# A nanobody against a bacterial diphosphokinase

The binder covers a patch of helix, loop and strand on 2-amino-4-hydroxy-6-hydroxymethyldihydropteridine diphosphokinase, a folate-pathway enzyme from Eubacteriales. All structures and binding effects here come from computation rather than experiment.

Target: MRAYLGLGSNLGDRAYYLEEAISALMSPTIKIVNTSRIYETEPWGVMDQPLYWNQVIEVETTLEPVDLLHACQEIELRLGRERKLHWGPRTIDIDLLLYDNRVSESEELTLPHPYLEDRAFVLAPLREISPKLVLPSGRSITDVSGEGKVHPLI

Starting nanobody: QVQLVESGGGLVQAGGSLRLSCTASGYISRAGFNAWYRQAPGKERELVAAIGIGGITEYADSVKGRFTISRDNTKNTVSLQMDSLKPEDTAVYYCNADFYDRETRRPEEFWGQGTQVTVSS

Predicted complex (target, then binder):
């Protein structure tokens, strides 16, 4: 099954946390297919926080959607736990954006991610790695811009 | 360039033990995971065991409790201890490494050439 994960970091060594998350996700059941560039995103309404760095990865997985979600959550805890004594709460976020063409509105997991079509920081990197993607809504990824300002990092 | 070299295969009687070793030559600073796969004649290659970041292990159901994967980062070595061997464990065993290259932003996968394990009854 094909899935897309959104990665975000706005604290500490952001590149390190994005790379560690990707490496920790790799397993026989989660294979990295593609990774976007890192995009820099202005924080919403708050000027004294570091800018978010966002990345989307495409994976091939044999895990069911809930099990993939739990794997992501364990990695968030591990990477956050490694750093929480020094700096604070949010070193890495890992969001399950899409799982094949599945739609779910369960209490535990919503697919597609609730704000997928509303956020440029997800849509821009997703469009980079899958420009022909048709979203479960039936819209092409090229027809959905989302809100927010993002730029790829060099 | 990473090259993986397996050793420790051979012929053993049922109920016996073998220890496979896989040593990386060249650059290997961080692997996403290391694994052992096996392939018997006429069958597809199958996962035997994997060890990931933080030492988290995974095993095929058919080998749980009998096989143990371990990694020694100071020696660039991944090992598979195989106890209570059965004739159905007979296969070519392959070492695998899959890591994320930060410069290319792509996974890179490496395979050894394989080592034969034969378990006689």
């Amino acid at each position: 099954m094909r899935a897309y994960l959104g990665l975000g970091s706005n604290l500490g060594d952001r590149a390190y946390y994005l790379e560690e998350a990707i490496s920790a996700l790799m397993s026989p059941t989660i294979k990295i297919v593609n990774t976007s560039r890192i995009y820099e995103t202005e924080p919403w309404g708050v000027m004294d926080q570091p800018l978010y760095w966002n990345q989307v990865i495409e994976v091939e997985t044999t895990l069911e959607p809930v099990d993939l979600l739990h794997a992501c959550q364990e990695i968030e805890l591990r990477l956050g736990r490694e750093r929480k004594l020094h700096w604070g709460p949010r070193t890495i976020d890992i969001d399950l954006l899409l799982y094949d063409n599945r739609v779910s509105e369960s209490e535990e997991l919503t697919l597609p991610h609730p704000y997928l079509e509303d956020r440029a920081f997800v849509l821009a990197p997703l469009r980079e790695i899958s420009p022909k993607l048709v979203l479960p809504s039936g819209r092409s990824i090229t027809d959905v811009s989302g809100e927010g300002k993002v730029h790829p990092l060099i | 360039q990473v090259q993986l070299v397996e050793s420790g295969g051979g012929l053993v009687q049922a109920g016996g033990s073998l220890r496979l070793s896989c040593t990386a030559s060249g650059y290997i600073s961080r692997a996403g995971f290391n694994a052992w796969y096996r392939q018997a004649p006429g069958k597809e290659r199958e996962l035997v065991a994997a060890i990931g970041i933080g030492g988290i292990t995974e095993y095929a159901d058919s080998v749980k409790g009998r096989f143990t994967i371990s990694r020694d980062n100071t020696k660039n070595t991944v090992s598979l201890q195989m106890d209570s061997l059965k004739p159905e464990d007979t296969a070519v065993y392959y070492c695998n490494a899959d890591f994320y290259d930060r410069e290319t932003r792509r996974p890179e996968e490496f395979w050894g050439q394989g080592t034969q394990v034969t378990v006689s009854s």

Numbering is sequential along each chain and follows no antibody scheme. The patch includes the target's helical Glu19 to Ala24, the Met26-Ser27-Pro28 loop, and strand residues from Lys31 to Thr35. Each mutant is built on the running best and compared with it, beginning with the starting nanobody. Substitutions are always in the binder.

1. Would the mutant with Gly32 to Met, Ile53 to Ser and Tyr100 to Gln be predicted to bind better or worse than the running best? Far worse, and it has no reliable pose. Ile53 in CDR2 had rested against the target's Ser23 and Ala24, and Tyr100 in CDR3 against its Ile22. Smaller, polar replacements plausibly weaken that packing, though the added bulk at 32 in CDR1 could also contribute.

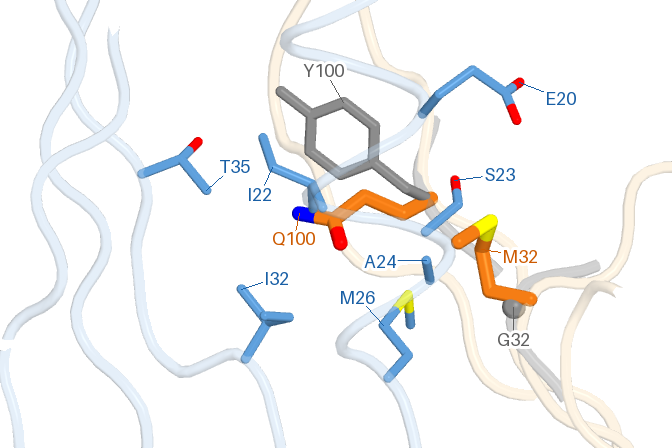
Tyr100 to Gln and Gly32 to Met, overlaid on the earlier pose near target Ile22, Ser23 and Met26, with old side chains gray, new ones orange and target residues blue. Here and below, any dashes link polar atoms that lie close in one sampled model; the text counts only contacts that most of the models share.

2. Does combining Arg30 to Asn, Phe33 to Met, Arg106 to Tyr and Pro107 to Tyr improve predicted binding? No, it makes it much worse, leaving the placement uncertain. The mutant gives up Arg30's salt bridge to target Glu20, Phe33's ring against the Met26 to Pro28 loop, and Pro107's ring against target Ile32. These losses cannot be weighed separately.

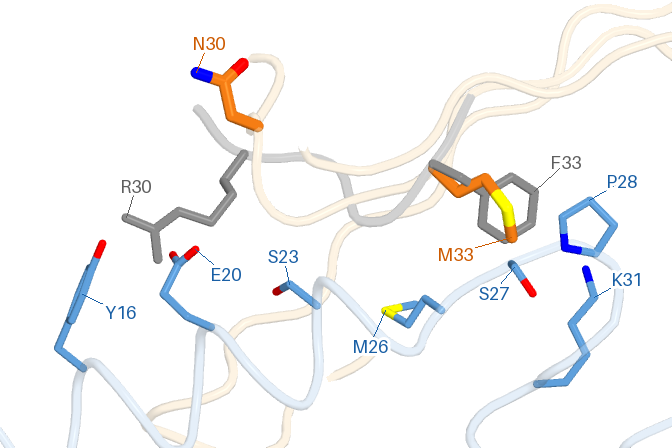
Phe33 to Met and Arg30 to Asn, overlaid on the earlier pose beside target Glu20, Met26 and Pro28.

3. After Arg30 to His and Asp98 to Glu, is the binder expected to bind more or less avidly? More avidly, it seems, and this mutant becomes the running best. Position 30 in CDR1 loses its salt bridge to target Glu20. In CDR3, Glu98 keeps the salt bridge to target Lys31 and packs against that lysine instead of Met26. Its extra methylene may give a better reach, but binder Arg105 also shifts, packing on target Thr35 and hydrogen-bonding to its backbone.

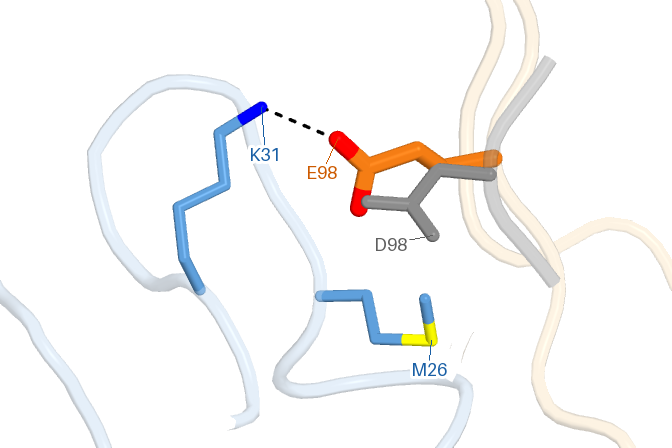
Asp98 to Glu with target Met26 and Lys31.

4. Would Gly54 to Leu with Glu98 to Leu give better or worse predicted binding than the running best? Worse. Leu54 in CDR2 gains packing on the target's Ala24, Ile75, Arg78 and Leu79, and its backbone hydrogen-bonds to Arg78. Leu98 lies against target Met26 but has no charge to pair with Lys31. That loss may outweigh the new packing.

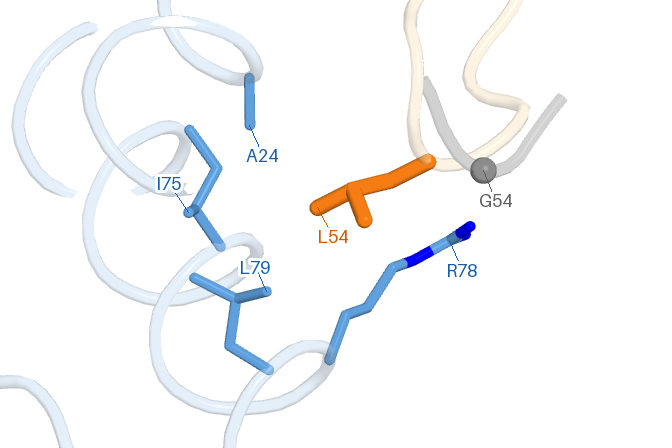
Gly54 to Leu among target Ala24, Ile75, Arg78 and Leu79.

5. Do Phe33 to Leu, Gly52 to Gln and Glu58 to His improve modelled binding? Yes, and all three are carried forward. Leu33 covers the same target loop as phenylalanine did. Gln52 in CDR2 supplies a side chain where there was none, packing on target Ser27 and hydrogen-bonding to the backbone of Ala24 and Met26. His58 settles against target Pro28, and binder Tyr100 gains a hydrogen bond to target Thr35. An amide suits exposed backbone groups, although the gain belongs to the whole set.

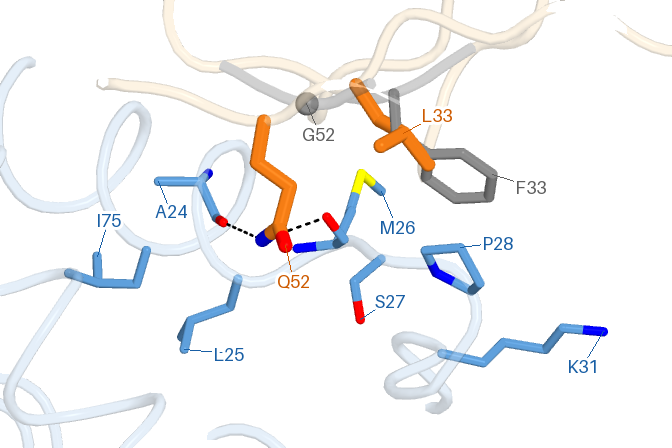
Phe33 to Leu and Gly52 to Gln along target Ala24 to Pro28.

6. With Ala31 to Tyr, Ile53 to Ser, Phe99 to Tyr and Tyr100 to Glu, is predicted binding more or less avid? Much less avid, with no dependable pose. In the running best, Tyr100 contacts the target's Glu19, Ile22, Ser23 and Thr35. Glutamate would replace that broad ring with a negative charge near Glu19, probably a poor exchange. Ser53 also has less to offer target Ala24 and Leu79.

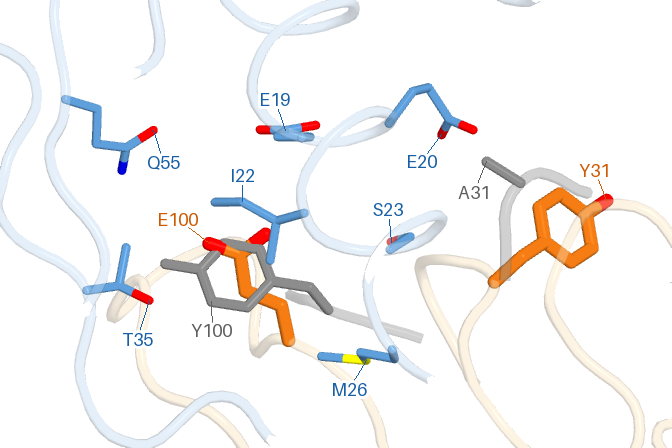
Tyr100 to Glu and Ala31 to Tyr near target Glu19, Glu20, Ile22 and Thr35.

7. Would the mutant with Leu33 to Gln, Glu98 to Thr, Arg105 to Tyr and Pro107 to Asn be expected to bind better or worse? Far worse, and it cannot be placed with confidence. Positions 33, 98 and 107 all lay against target Met26, so its surroundings change considerably. Tyrosine also cannot reproduce the salt bridge that Arg105 now makes with target Glu128.

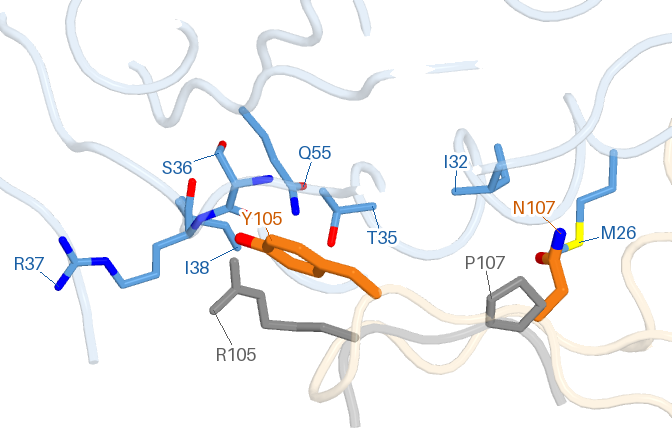
Arg105 to Tyr and Pro107 to Asn, overlaid on the earlier pose near target Met26, Thr35 and Arg37.

8. Does Glu98 to Asp with Arg102 to Leu improve computed binding? No, it makes it much worse. Asp98 touches target Met26, just as Glu98 does in the running best. Leu102 in CDR3 keeps contact with target Ala15 and Glu19 and adds Ile38, but loses the salt bridge and backbone hydrogen bond to Glu19. Those losses may matter, but the contacts alone do not establish why the drop is so large.

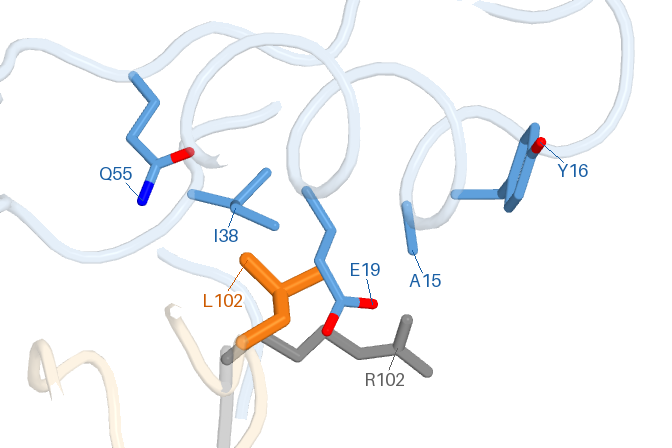
Arg102 to Leu beside target Ala15, Glu19 and Ile38.

9. After Ala31 to His, Phe99 to Thr, Tyr100 to Ser and Arg102 to His, should the modelled binder hold on more or less avidly? Far less avidly, it seems, and no clear pose emerges. Serine is too short to span the target's Ile22 and Thr35 as Tyr100 does. Both residues touching target Glu19 from this stretch, 100 and 102, change together, so the cause remains open.

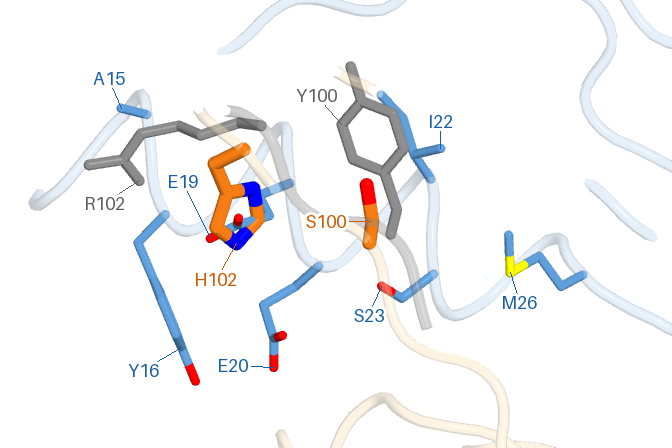
Tyr100 to Ser and Arg102 to His, overlaid on the earlier pose near target Ala15, Glu19 and Ile22.

10. Would Arg102 to Tyr, Arg105 to Ser and Pro107 to Phe leave predicted binding better or worse than the running best? Far worse, with the pose in doubt. CDR3 gives up the charges that paired with target Glu19 and Glu128. Replacing the proline beside target Met26 may also loosen the binder's loop, since proline restricts backbone motion.

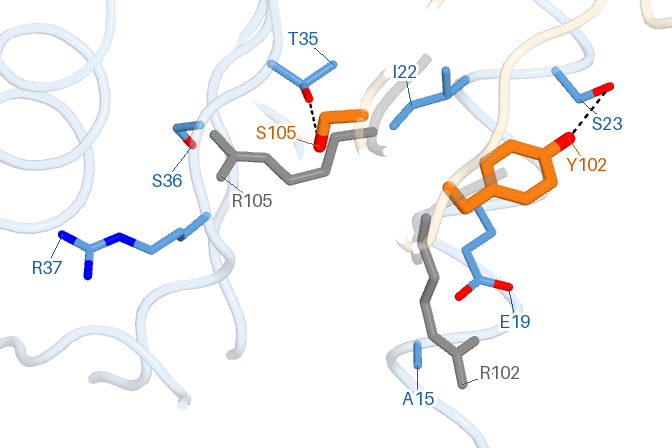
Arg102 to Tyr and Arg105 to Ser near target Glu19, Thr35 and Arg37.

11. Do Ile53 to Ser, Phe99 to Trp and Tyr100 to Ser improve predicted binding? No, they make it much worse, and the model finds no convincing placement. The serines remove nonpolar surface facing the target's Ala24 and Ile22. Phe99 only grazed target Ser23 and Met26, so a larger ring there may be poorly placed to compensate.

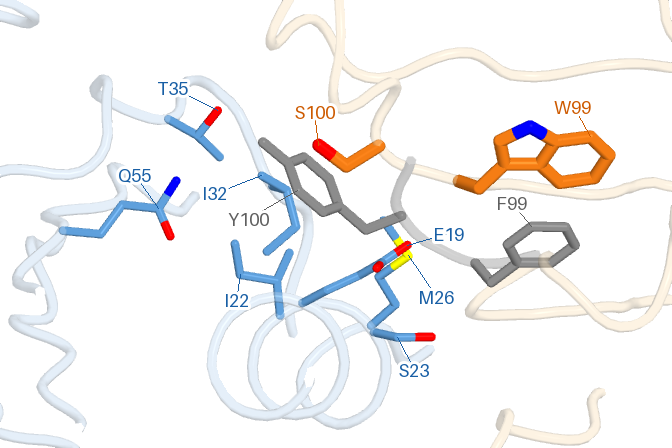
Tyr100 to Ser and Phe99 to Trp near target Ile22, Ser23 and Met26.

12. After Tyr100 to Val, Asp101 to Asn and Arg105 to Leu, is computed binding more or less avid? Less avid, it seems. Val100 still touches the target's Glu19 and Ile22 but loses Ser23 and Thr35. Leu105 hydrogen-bonds to target Thr35 through its own backbone and packs on Ile38, without the salt bridge to Glu128. Asn101 removes a negative charge near target Glu19, but any relief appears too small to offset the rest.

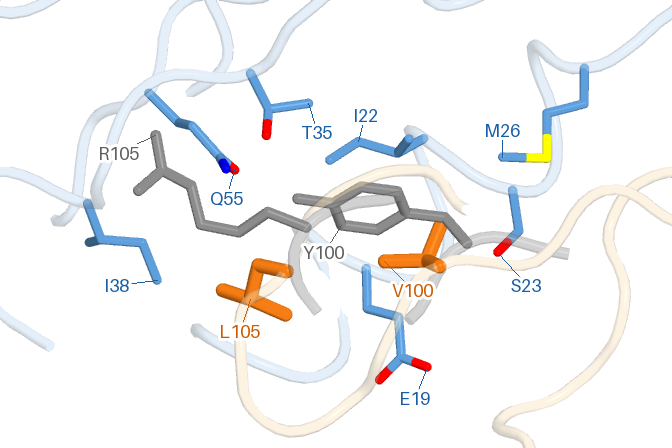
Tyr100 to Val and Arg105 to Leu with target Glu19, Ile22, Thr35 and Ile38.

13. Would the mutant with Leu33 to Ile, Ala50 to Met, Gln52 to Asn and Ile53 to Leu be predicted to bind better or worse? Far worse. Both Ile33 and the binder's framework Leu47 lose contact with target Pro28, which the bulkier Met50 still touches. The shorter Asn52 hydrogen-bonds to the backbone of target Met26 but no longer to Ala24. Leu53 keeps target Ala24 and trades Leu79 for Ser23. The fit around the target loop seems sensitive to shape and length.

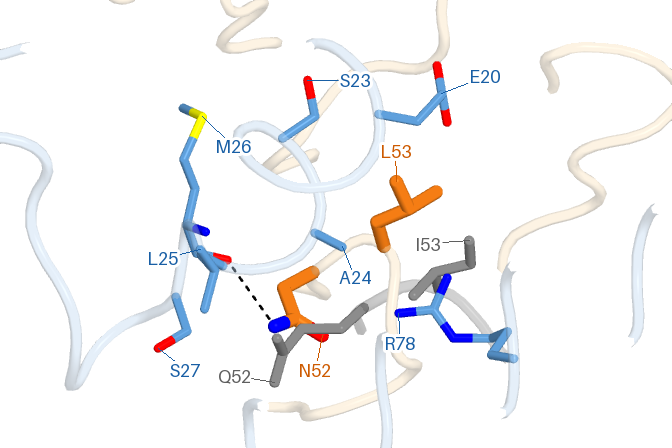
Gln52 to Asn and Ile53 to Leu beside target Ser23, Ala24, Met26 and Ser27.

14. Does Phe99 to Leu with Tyr100 to Trp improve modelled binding? No, it makes it much worse. Leu99, like phenylalanine, hardly meets the target. Trp100 packs on target Glu19, Ile22, Met26 and Thr35, but the hydrogen bonds to Thr35 and Ser23 disappear. A large ring alone may not suffice, though the change at 99 could also disturb CDR3.

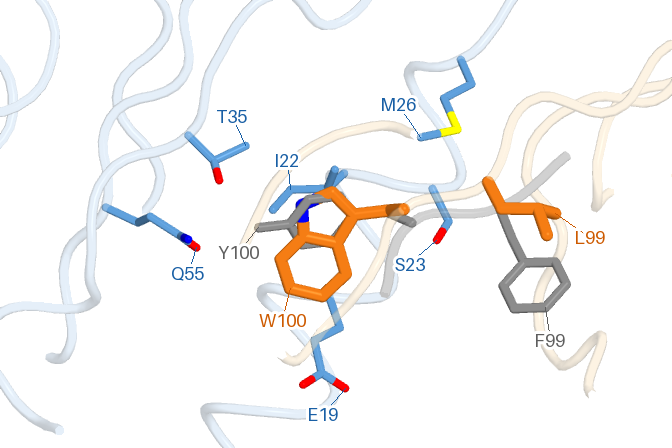
Tyr100 to Trp and Phe99 to Leu near target Ile22, Met26 and Thr35.

15. After Ala31 to Ile, Ile53 to Leu, Gly54 to Leu and Arg102 to Ala, is the binder expected to bind more or less avidly? More avidly, it seems, making this the running best. Leu53 lies along the target's Glu20, Ser23 and Ala24. Leu54 adds packing on target Ala24, Ile75 and Arg78 while keeping the backbone hydrogen bond to Arg78, and binder His30 gains a hydrogen bond to target Glu20. Ile31 makes no steady contact, and Ala102 merely packs on target Glu19, so that salt bridge is dispensable here. Both leucines also appeared in losing mutants, so their value probably depends on the accompanying substitutions.

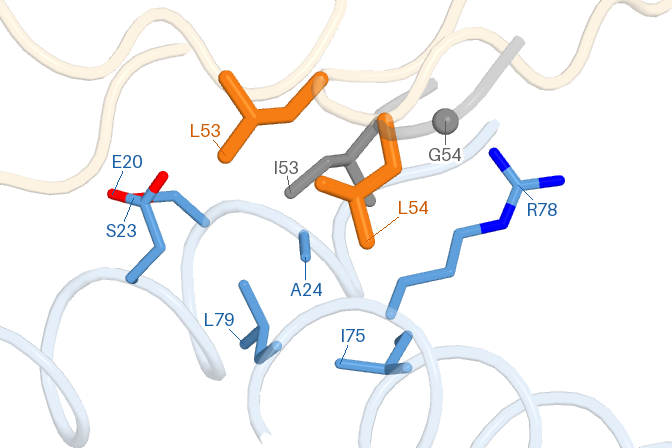
Ile53 to Leu and Gly54 to Leu against target Glu20, Ala24, Ile75 and Arg78.

16. Would Leu33 to Arg, Leu54 to Phe, Tyr100 to Gln and Pro107 to Ile give better or worse predicted binding than the running best? Far worse, with no trustworthy pose. Arginine brings a charge to the largely nonpolar contact with target Met26 and Pro28, while glutamine removes the ring against Ile22. Whether phenylalanine could fit beside target Ile75 is obscured by the other substitutions.

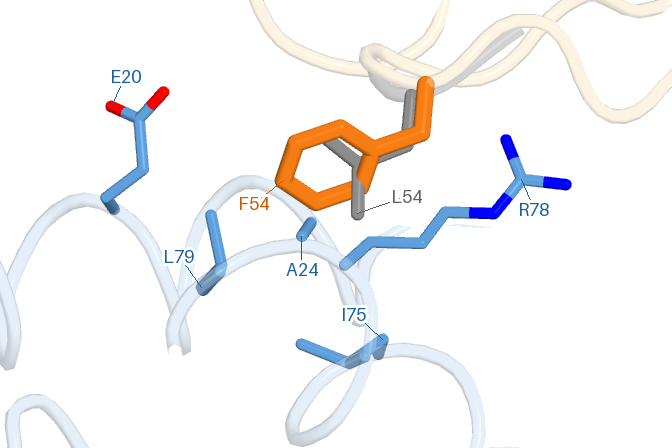
Leu54 to Phe, overlaid on the earlier pose near target Ala24, Ile75 and Arg78.

17. Do Leu33 to Asp, Leu53 to Lys, Ile56 to Val and Tyr100 to Arg improve computed binding? No, they make it much worse, and the pose is unresolved. Positions 33, 53 and 100 become charged where they had covered the target's Pro28, Ala24 and Ile22. Burying charges costs water contacts, which probably matters more than shortening Ile56 at the edge of the site.

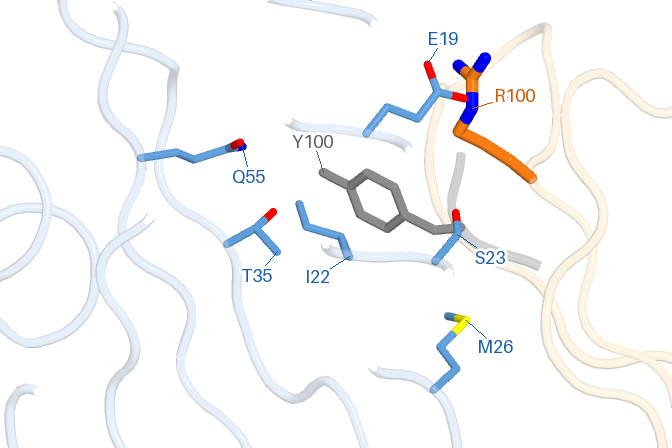
Tyr100 to Arg, overlaid on the earlier pose beside target Ile22, Met26 and Thr35.

The best design overall is mutant 15, which also carries the substitutions of mutants 3 and 5. It has a confidently modelled interface and is predicted to bind far better than the start.

Final nanobody: QVQLVESGGGLVQAGGSLRLSCTASGYISHIGLNAWYRQAPGKERELVAAIQLLGITHYADSVKGRFTISRDNTKNTVSLQMDSLKPEDTAVYYCNAEFYDAETRRPEEFWGQGTQVTVSS

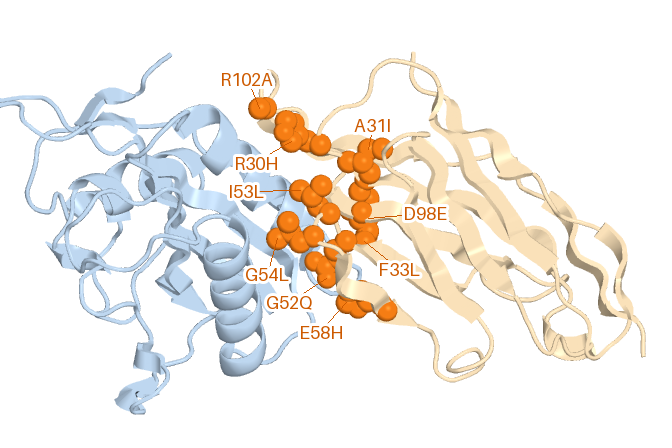
The final complex, with the target pale blue, the binder pale orange and side chains that differ from the start as orange spheres.

What does this target want? The predictions favor close, uncharged packing around its Met26 to Pro28 loop, supplied by binder Leu33, Leu47, Ala50 and His58, with Gln52 long enough to hydrogen-bond to the target backbone at both Ala24 and Met26. They favor aliphatic side chains at 53 and 54, covering target Ala24 and reaching Ile75 and Arg78, and accommodate His30 beside target Glu20.

In CDR3, they favor Tyr100, with a ring for target Ile22 and a hydroxyl for Thr35, and Pro107 against target Ile32. Charges suit the flanks, where Glu98 pairs with target Lys31 and Arg105 with target Glu128, while alanine can serve at 102. The predictions argue against replacing Tyr100, Arg105 or Pro107, and against polar or charged side chains at 33 and 53. Because substitutions always came in groups, each of these preferences is an inference from combinations.